# A minibinder at the tryptophan loop of a PepSY domain

A single tryptophan, set in a loop between a leucine and a valine, marks this site on a PepSY domain-containing protein from Eubacteriales. The binder is a helical miniprotein of 66 residues.

Target sequence: MMRMEGKEHLNRISRETAMQIAGRELPRVEKIHLWVFPALSYEEGIPVYLLKAYADLTSYDIILDARNGNIIKRTERCL

Starting binder: SELEKLKEIIKILAPLIVSKLKSEEEREFIVSQTKDFFKKAKSAEEAKKLAITASMFLIDIIKANQ

This is the structural model for those sequences.
Amino acid sequence: MMRMEGKEHLNRISRETAMQIAGRELPRVEKIHLWVFPALSYEEGIPVYLLKAYADLTSYDIILDARNGNIIKRTERCL
Amino acid sequence: SELEKLKEIIKILAPLIVSKLKSEEEREFIVSQTKDFFKKAKSAEEAKKLAITASMFLIDIIKANQ
């Protein structure tokens, strides 16, 4: 049916773009030692990327709206 | 050497992490970062930080599967 609305056409940014946006919100990118592959998930029905990065004994968790790149949550934990 | 020992630890950790990842894309991403590290290998201090962060990631994966 033509009315199969845009669920298959969900406008999501690429994982690469999500990492670039997240990198701008974190301390300098060259200090990041490990990126976890951004996982696509859902927060209350909203598609999100779950990003995690490790730099200088600190971990960063970012939840990013997969449609537009807005950061929903940023958490850091120091070892 | 300390650098060589730390590289050996990373060589053990990377396959463990890979074995717990769900998708080929996730596995390839970790493998690529490991290769980049070994290609650019710098110091024992950098290798130590990577080994620690890989261990943190593995623990996070294990917790997520509980």

All structures and binding effects are computed rather than measured, and may be mistaken. Each step makes one or two replacements in the reference, the best design so far, and is judged against it.

## Step 1: P15A

The predicted effect of P15A is that binding gets much stronger. The starting binder has no reliable placement on the target, whereas the variant has a defined interface, although A15 in helix 1 makes no lasting contact itself. Proline lacks the amide hydrogen needed for helical hydrogen bonding, so alanine probably helps by steadying the fold. P15A is carried forward.

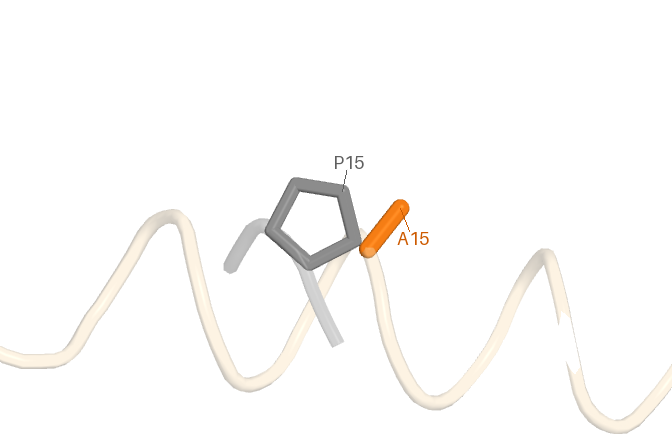
P15A, with the old side chain gray and the new one orange; target residues, blue in close-ups, are too distant to appear here. Here and below, any dashes link polar atoms that lie close in one sampled model; only those that persist from model to model count as bonds in the text.

## Step 2: F29L and D60E

After F29L and D60E, predicted binding deteriorates sharply. In the reference, F29 on helix 2 rests against target M19, W35, V36 and F37, while D60 on helix 3 forms a hydrogen bond to target Y54 and a salt bridge with target R77. Leucine gives up the aromatic face, and glutamate lengthens the acidic side chain. The variant cannot be placed reliably, and either replacement could be responsible. Neither is kept.

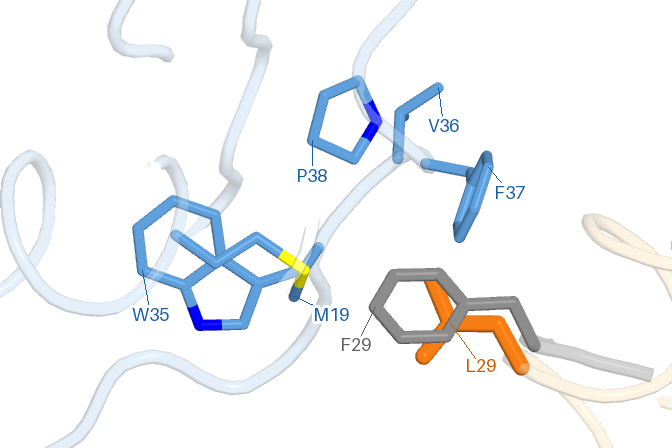
F29L beside target M19, W35, V36, F37 and P38.

## Step 3: F29W and F37Y

Versus the reference, the binder with F29W and F37Y is expected to bind far worse. Its position on the target becomes uncertain. Tryptophan may be too large for the surface that F29 covers around target W35. However, the binder's own F37, on helix 2, has no persistent target contact, and an added hydroxyl there could disturb the fold. The reference stands.

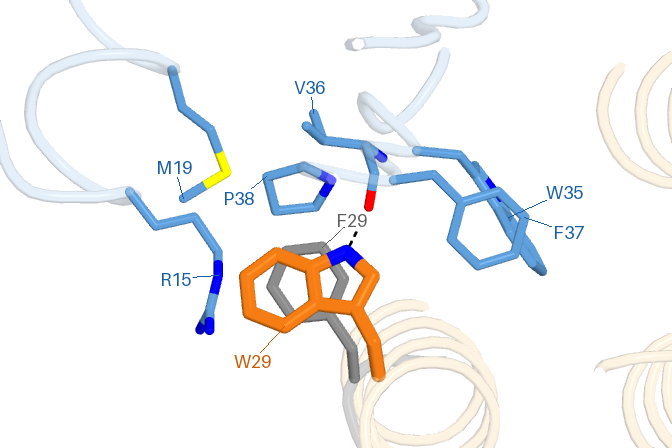
F29W among target R15, M19, W35, V36, F37 and P38.

## Step 4: Q33W

With Q33W, modelled binding drops steeply. Q33 on helix 2 lies along target L34 and W35 and forms a hydrogen bond to the W35 backbone. A rigid indole probably cannot reproduce the reach and bonding of that slender amide, and no dependable complex emerges. Glutamine stays.

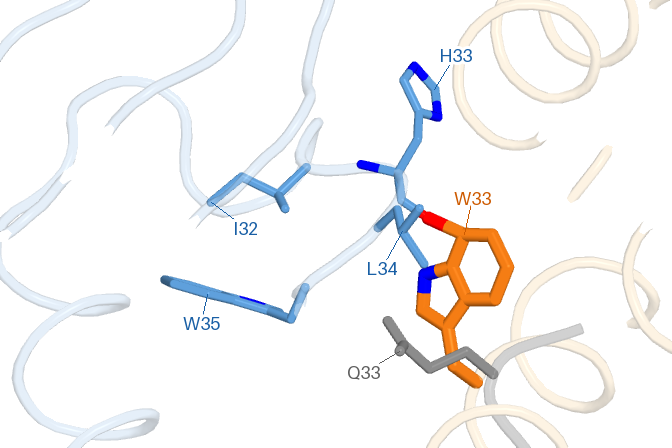
Q33W at target I32, H33, L34 and W35.

## Step 5: E25A and F29S

Relative to the reference, E25A with F29S weakens the predicted association. Both positions lie on helix 2. Alanine preserves the contact that E25 makes with target F37. Serine also touches that ring but gives up target M19, W35 and V36. The lost nonpolar coverage is a plausible cost here, though the two effects are not separated. The pair is set aside.

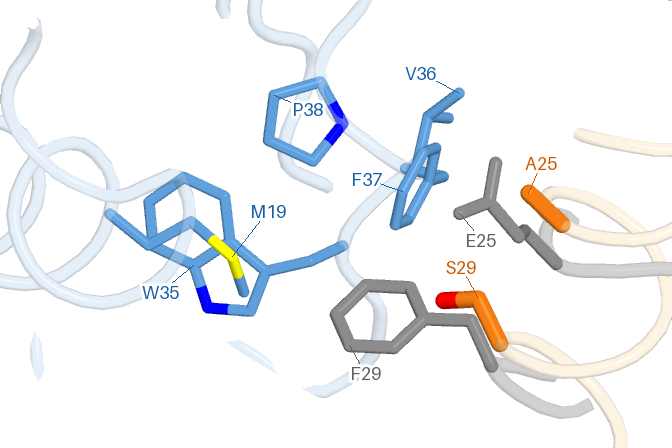
F29S and E25A with target M19, W35, V36, F37 and P38.

## Step 6: L50F and F57Y

The variant with L50F and F57Y is computed to bind tighter than the reference. On helix 3, L50 has no lasting target contact, but phenylalanine reaches target L34. Tyrosine at 57 keeps the old ring's partners, target L34, V36 and Y54. Fuller burial of the target leucine may explain the gain, although neither replacement is tested alone. Both are carried forward.

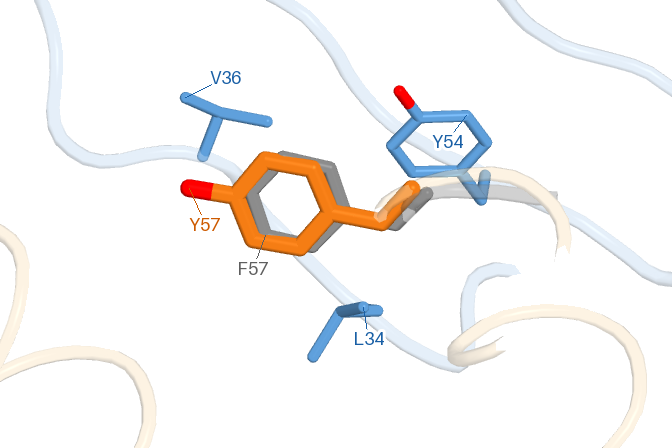
F57Y against target L34, V36 and Y54.

## Step 7: F29S and D60G

The expected effect of F29S with D60G is that binding gets stronger. Serine again retains only target F37 from the patch that phenylalanine covers. Glycine surrenders the hydrogen bond to target Y54 and the salt bridge with target R77, and merely grazes Y54. Elsewhere, binder E46 gains contact with target I32.

The local losses do not explain an improvement, but the smaller residues may let the binder settle differently. Since F29S also appears in the unfavorable pair of step 5, its accompanying replacements evidently matter. Both F29S and D60G enter the reference.

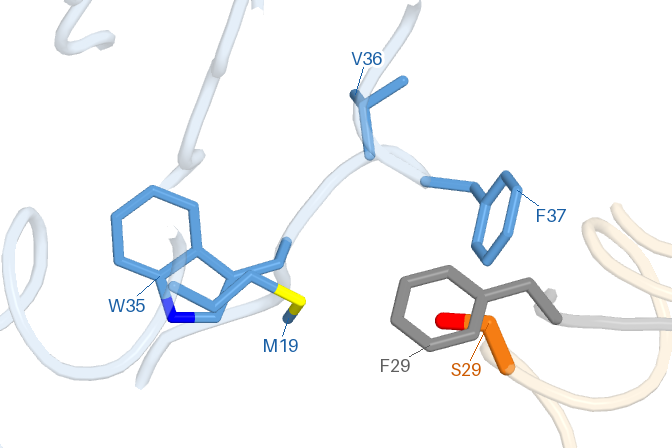
F29S facing target M19, W35, V36 and F37.

## Step 8: G60D

After G60D, computed binding deteriorates greatly. Aspartate recovers its hydrogen bond and packing with target Y54 and its salt bridge with target R77. Binder K49 moves from target I32 to H33, and binder M56 gains target T58, while binder E26 and E46 lose target F37 and I32, respectively.

This reversal isolates position 60 and favors glycine when serine occupies 29. The polar bonds may draw the binder into a poorer overall fit, or fail to repay the cost of stripping water from a carboxylate. G60 is retained.

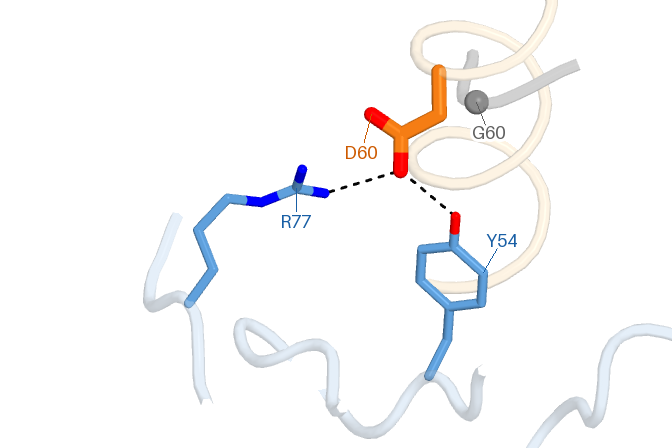
G60D with target Y54 and R77.

## Step 9: S29K and T53Q

Against the reference, the S29K and T53Q variant is predicted to bind far worse. Lysine, like serine, touches only target F37. On helix 3, glutamine keeps threonine's contacts with target L34 and Y54 and its hydrogen bond to the target D56 backbone, but loses target H33. Binder E46 and K49 also leave target I32, and binder I52 leaves target D56. Either longer side chain could be prying the surfaces apart. Neither is adopted.

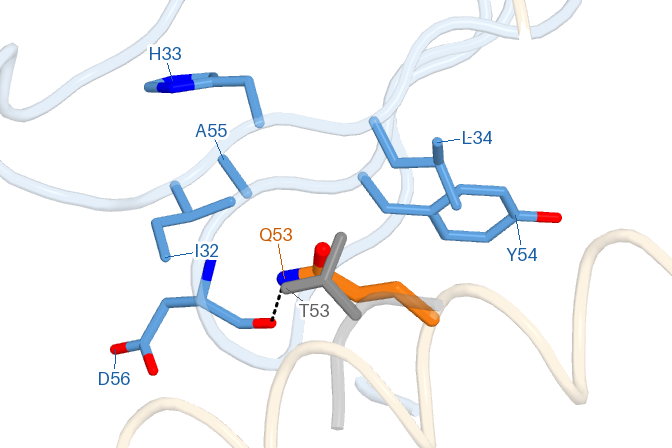
T53Q among target I32, H33, L34, Y54, A55 and D56.

## Step 10: S29V

With S29V, modelled binding falls sharply. Serine meets target F37, whereas the valine variant has no trustworthy placement from which to read contacts. Size alone is an unlikely cause, since earlier references accommodate phenylalanine. Valine branches next to the backbone, which may suit this turn of helix 2 poorly. Serine remains.

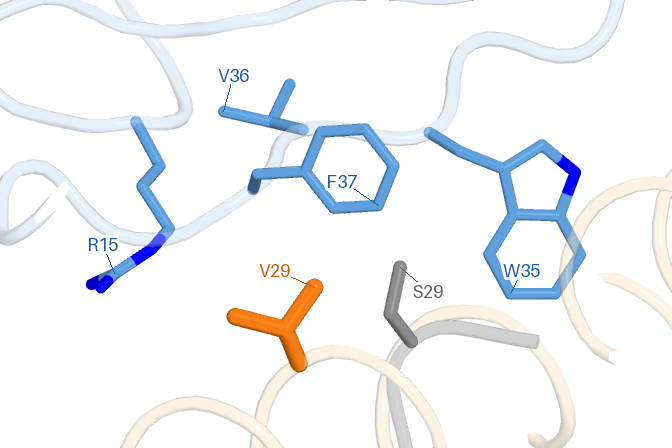
S29V near target R15, W35, V36 and F37.

## Step 11: L3K and Y57F

Relative to the reference, L3K with Y57F greatly weakens the expected association. Y57 lies against target L34, V36 and Y54, while L3 on helix 1 has no regular target partner. The variant's binding geometry is unresolved. Phenylalanine at 57 makes those same contacts in an earlier reference, so a charge at 3 may be disrupting the helical bundle, but a role for the tyrosine hydroxyl cannot be excluded. Both replacements are dropped.

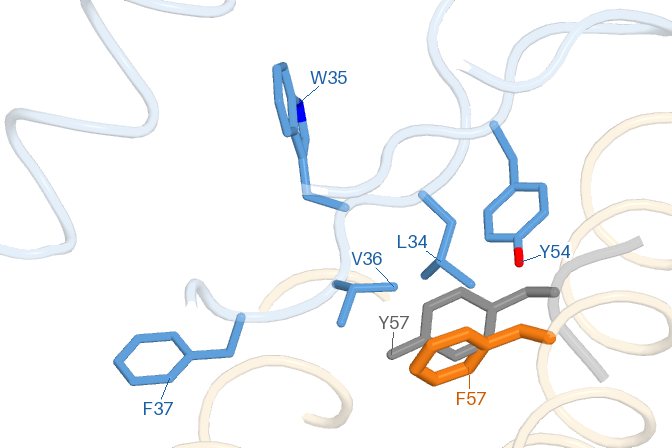
Y57F beside target L34, W35, V36, F37 and Y54.

## Step 12: S29H and Q33A

The variant with S29H and Q33A is computed to bind much more weakly than the reference. Histidine keeps target F37, adds target M19 and forms a hydrogen bond to the target W35 backbone. Alanine loses glutamine's bond to that backbone and only brushes target H33 and L34. Together with step 4, this suggests that Q33 is hard to replace, though histidine may carry its own cost. The reference is unchanged.

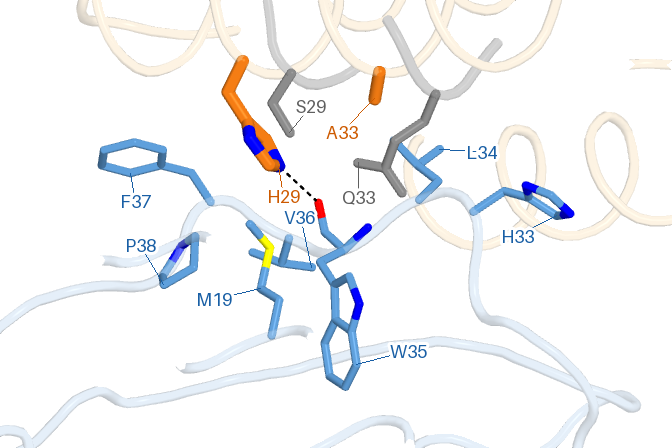
S29H and Q33A with target M19 and the stretch from H33 to P38.

## Step 13: I30M

The computed effect of I30M is that binding gets weaker. I30 on helix 2 only skims target L34 and W35. Methionine makes fuller contact with L34, but binder K49 loses target I32. The longer, more flexible side chain may gain its local contact at the expense of the neighboring fit. Isoleucine is kept.

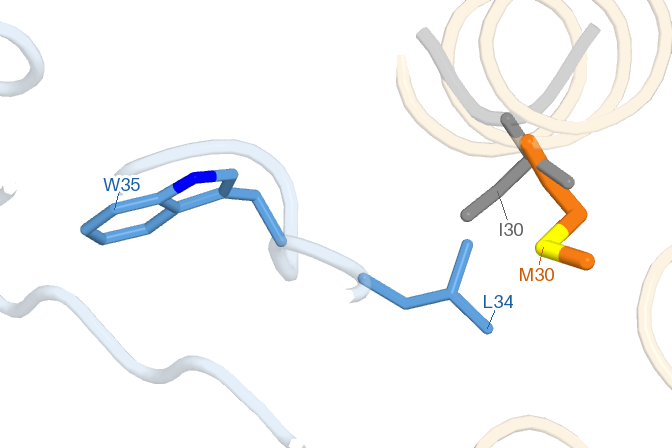
I30M next to target L34 and W35.

## Step 14: K49M

After K49M, predicted binding deteriorates severely. Lysine on helix 3 leans on target I32, presumably through its hydrocarbon stem. Methionine meets target Y54 instead, while binder T53 loses target H33 and binder M56 loses target Y54. The uncharged side chain seems to take a different partner and unsettle its neighbors. K49 stays.

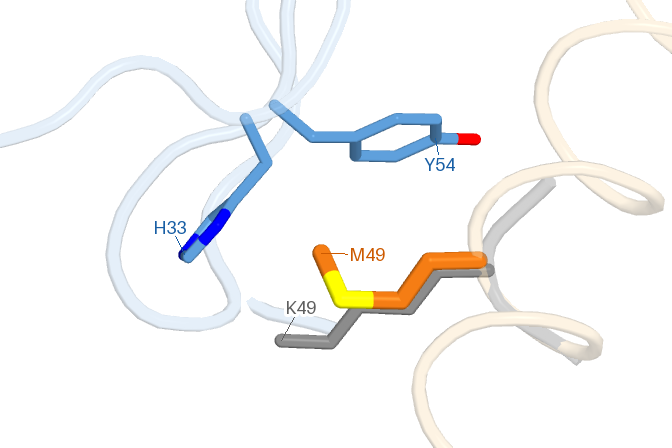
K49M with target H33 and Y54, the old binder superimposed on the new pose.

## Step 15: I30N and F50I

Versus the reference, the I30N and F50I variant is expected to bind far worse. F50 spans target I32 and L34, whereas isoleucine holds neither. Asparagine at 30 retains only a glancing contact with target W35. Binder F37 now reaches target L34, but binder K49 loses target I32. Losing the ring's reach and putting a polar group at a nonpolar position are both plausible costs. Neither replacement is kept.

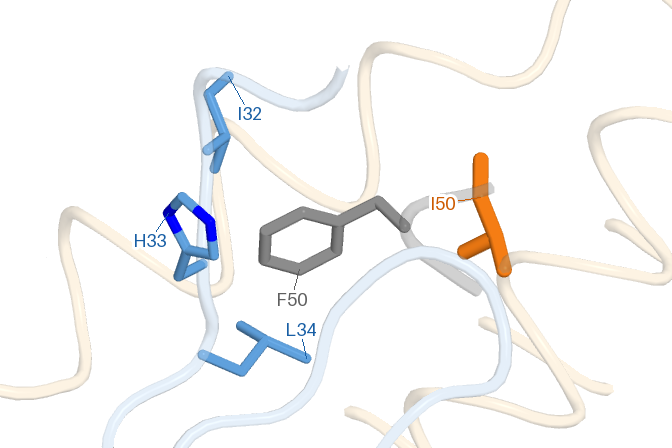
F50I opposite target I32, H33 and L34.

## Step 16: E25I and M56Y

With E25I and M56Y, modelled binding drops far below that of the reference. E25 rests on target F37, and M56 on helix 3 fits among target Y54, L57 and L79. A rigid tyrosine may not follow that surface as methionine does, but the variant yields no credible arrangement, so the cause remains open. The pair is discarded.

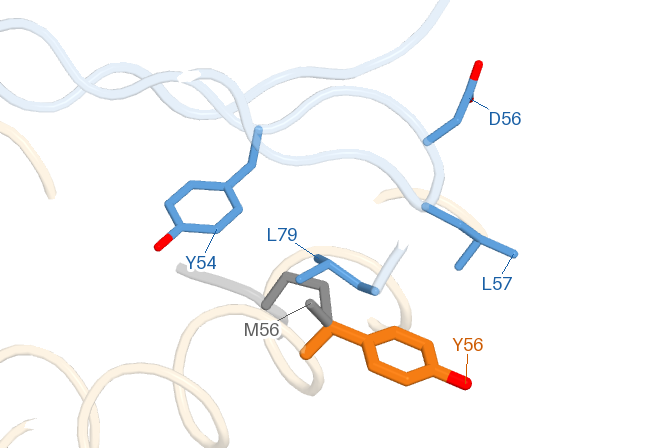
M56Y among target Y54, D56, L57 and L79.

## The resulting design

The best design is that of step 7, which carries P15A, F29S, L50F, F57Y and D60G and is predicted to bind far better than the start, with a well-defined interface.

Final binder: SELEKLKEIIKILAALIVSKLKSEEERESIVSQTKDFFKKAKSAEEAKKFAITASMYLIGIIKANQ

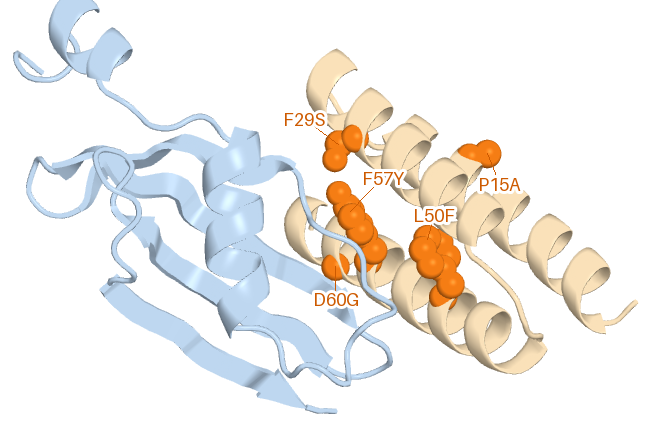
The final complex, with the target pale blue, the binder pale orange and side chains that differ from the start as orange spheres.

## What this target wants

The predictions favor two helices covering the target's stretch from I32 to F37 and the patch around its Y54. On binder helix 2, E25, E26 and a small serine at 29 meet target F37, while glutamine at 33 bonds to the target W35 backbone. On helix 3, aromatic rings at 50 and 57 share target L34, and E46 and K49 rest on target I32. A compact threonine at 53 bonds to the target D56 backbone, with I52 and a flexible M56 covering target L57. Alanine is favored over proline at 15, and glycine over aspartate at 60, at least alongside S29.

The predictions disfavor valine at binder position 29, tryptophan at 33 and methionine at 30 or 49. They also caution against judging a replacement by its own new contacts: even a salt bridge can accompany weaker predicted binding when packing elsewhere, particularly on target I32, is lost.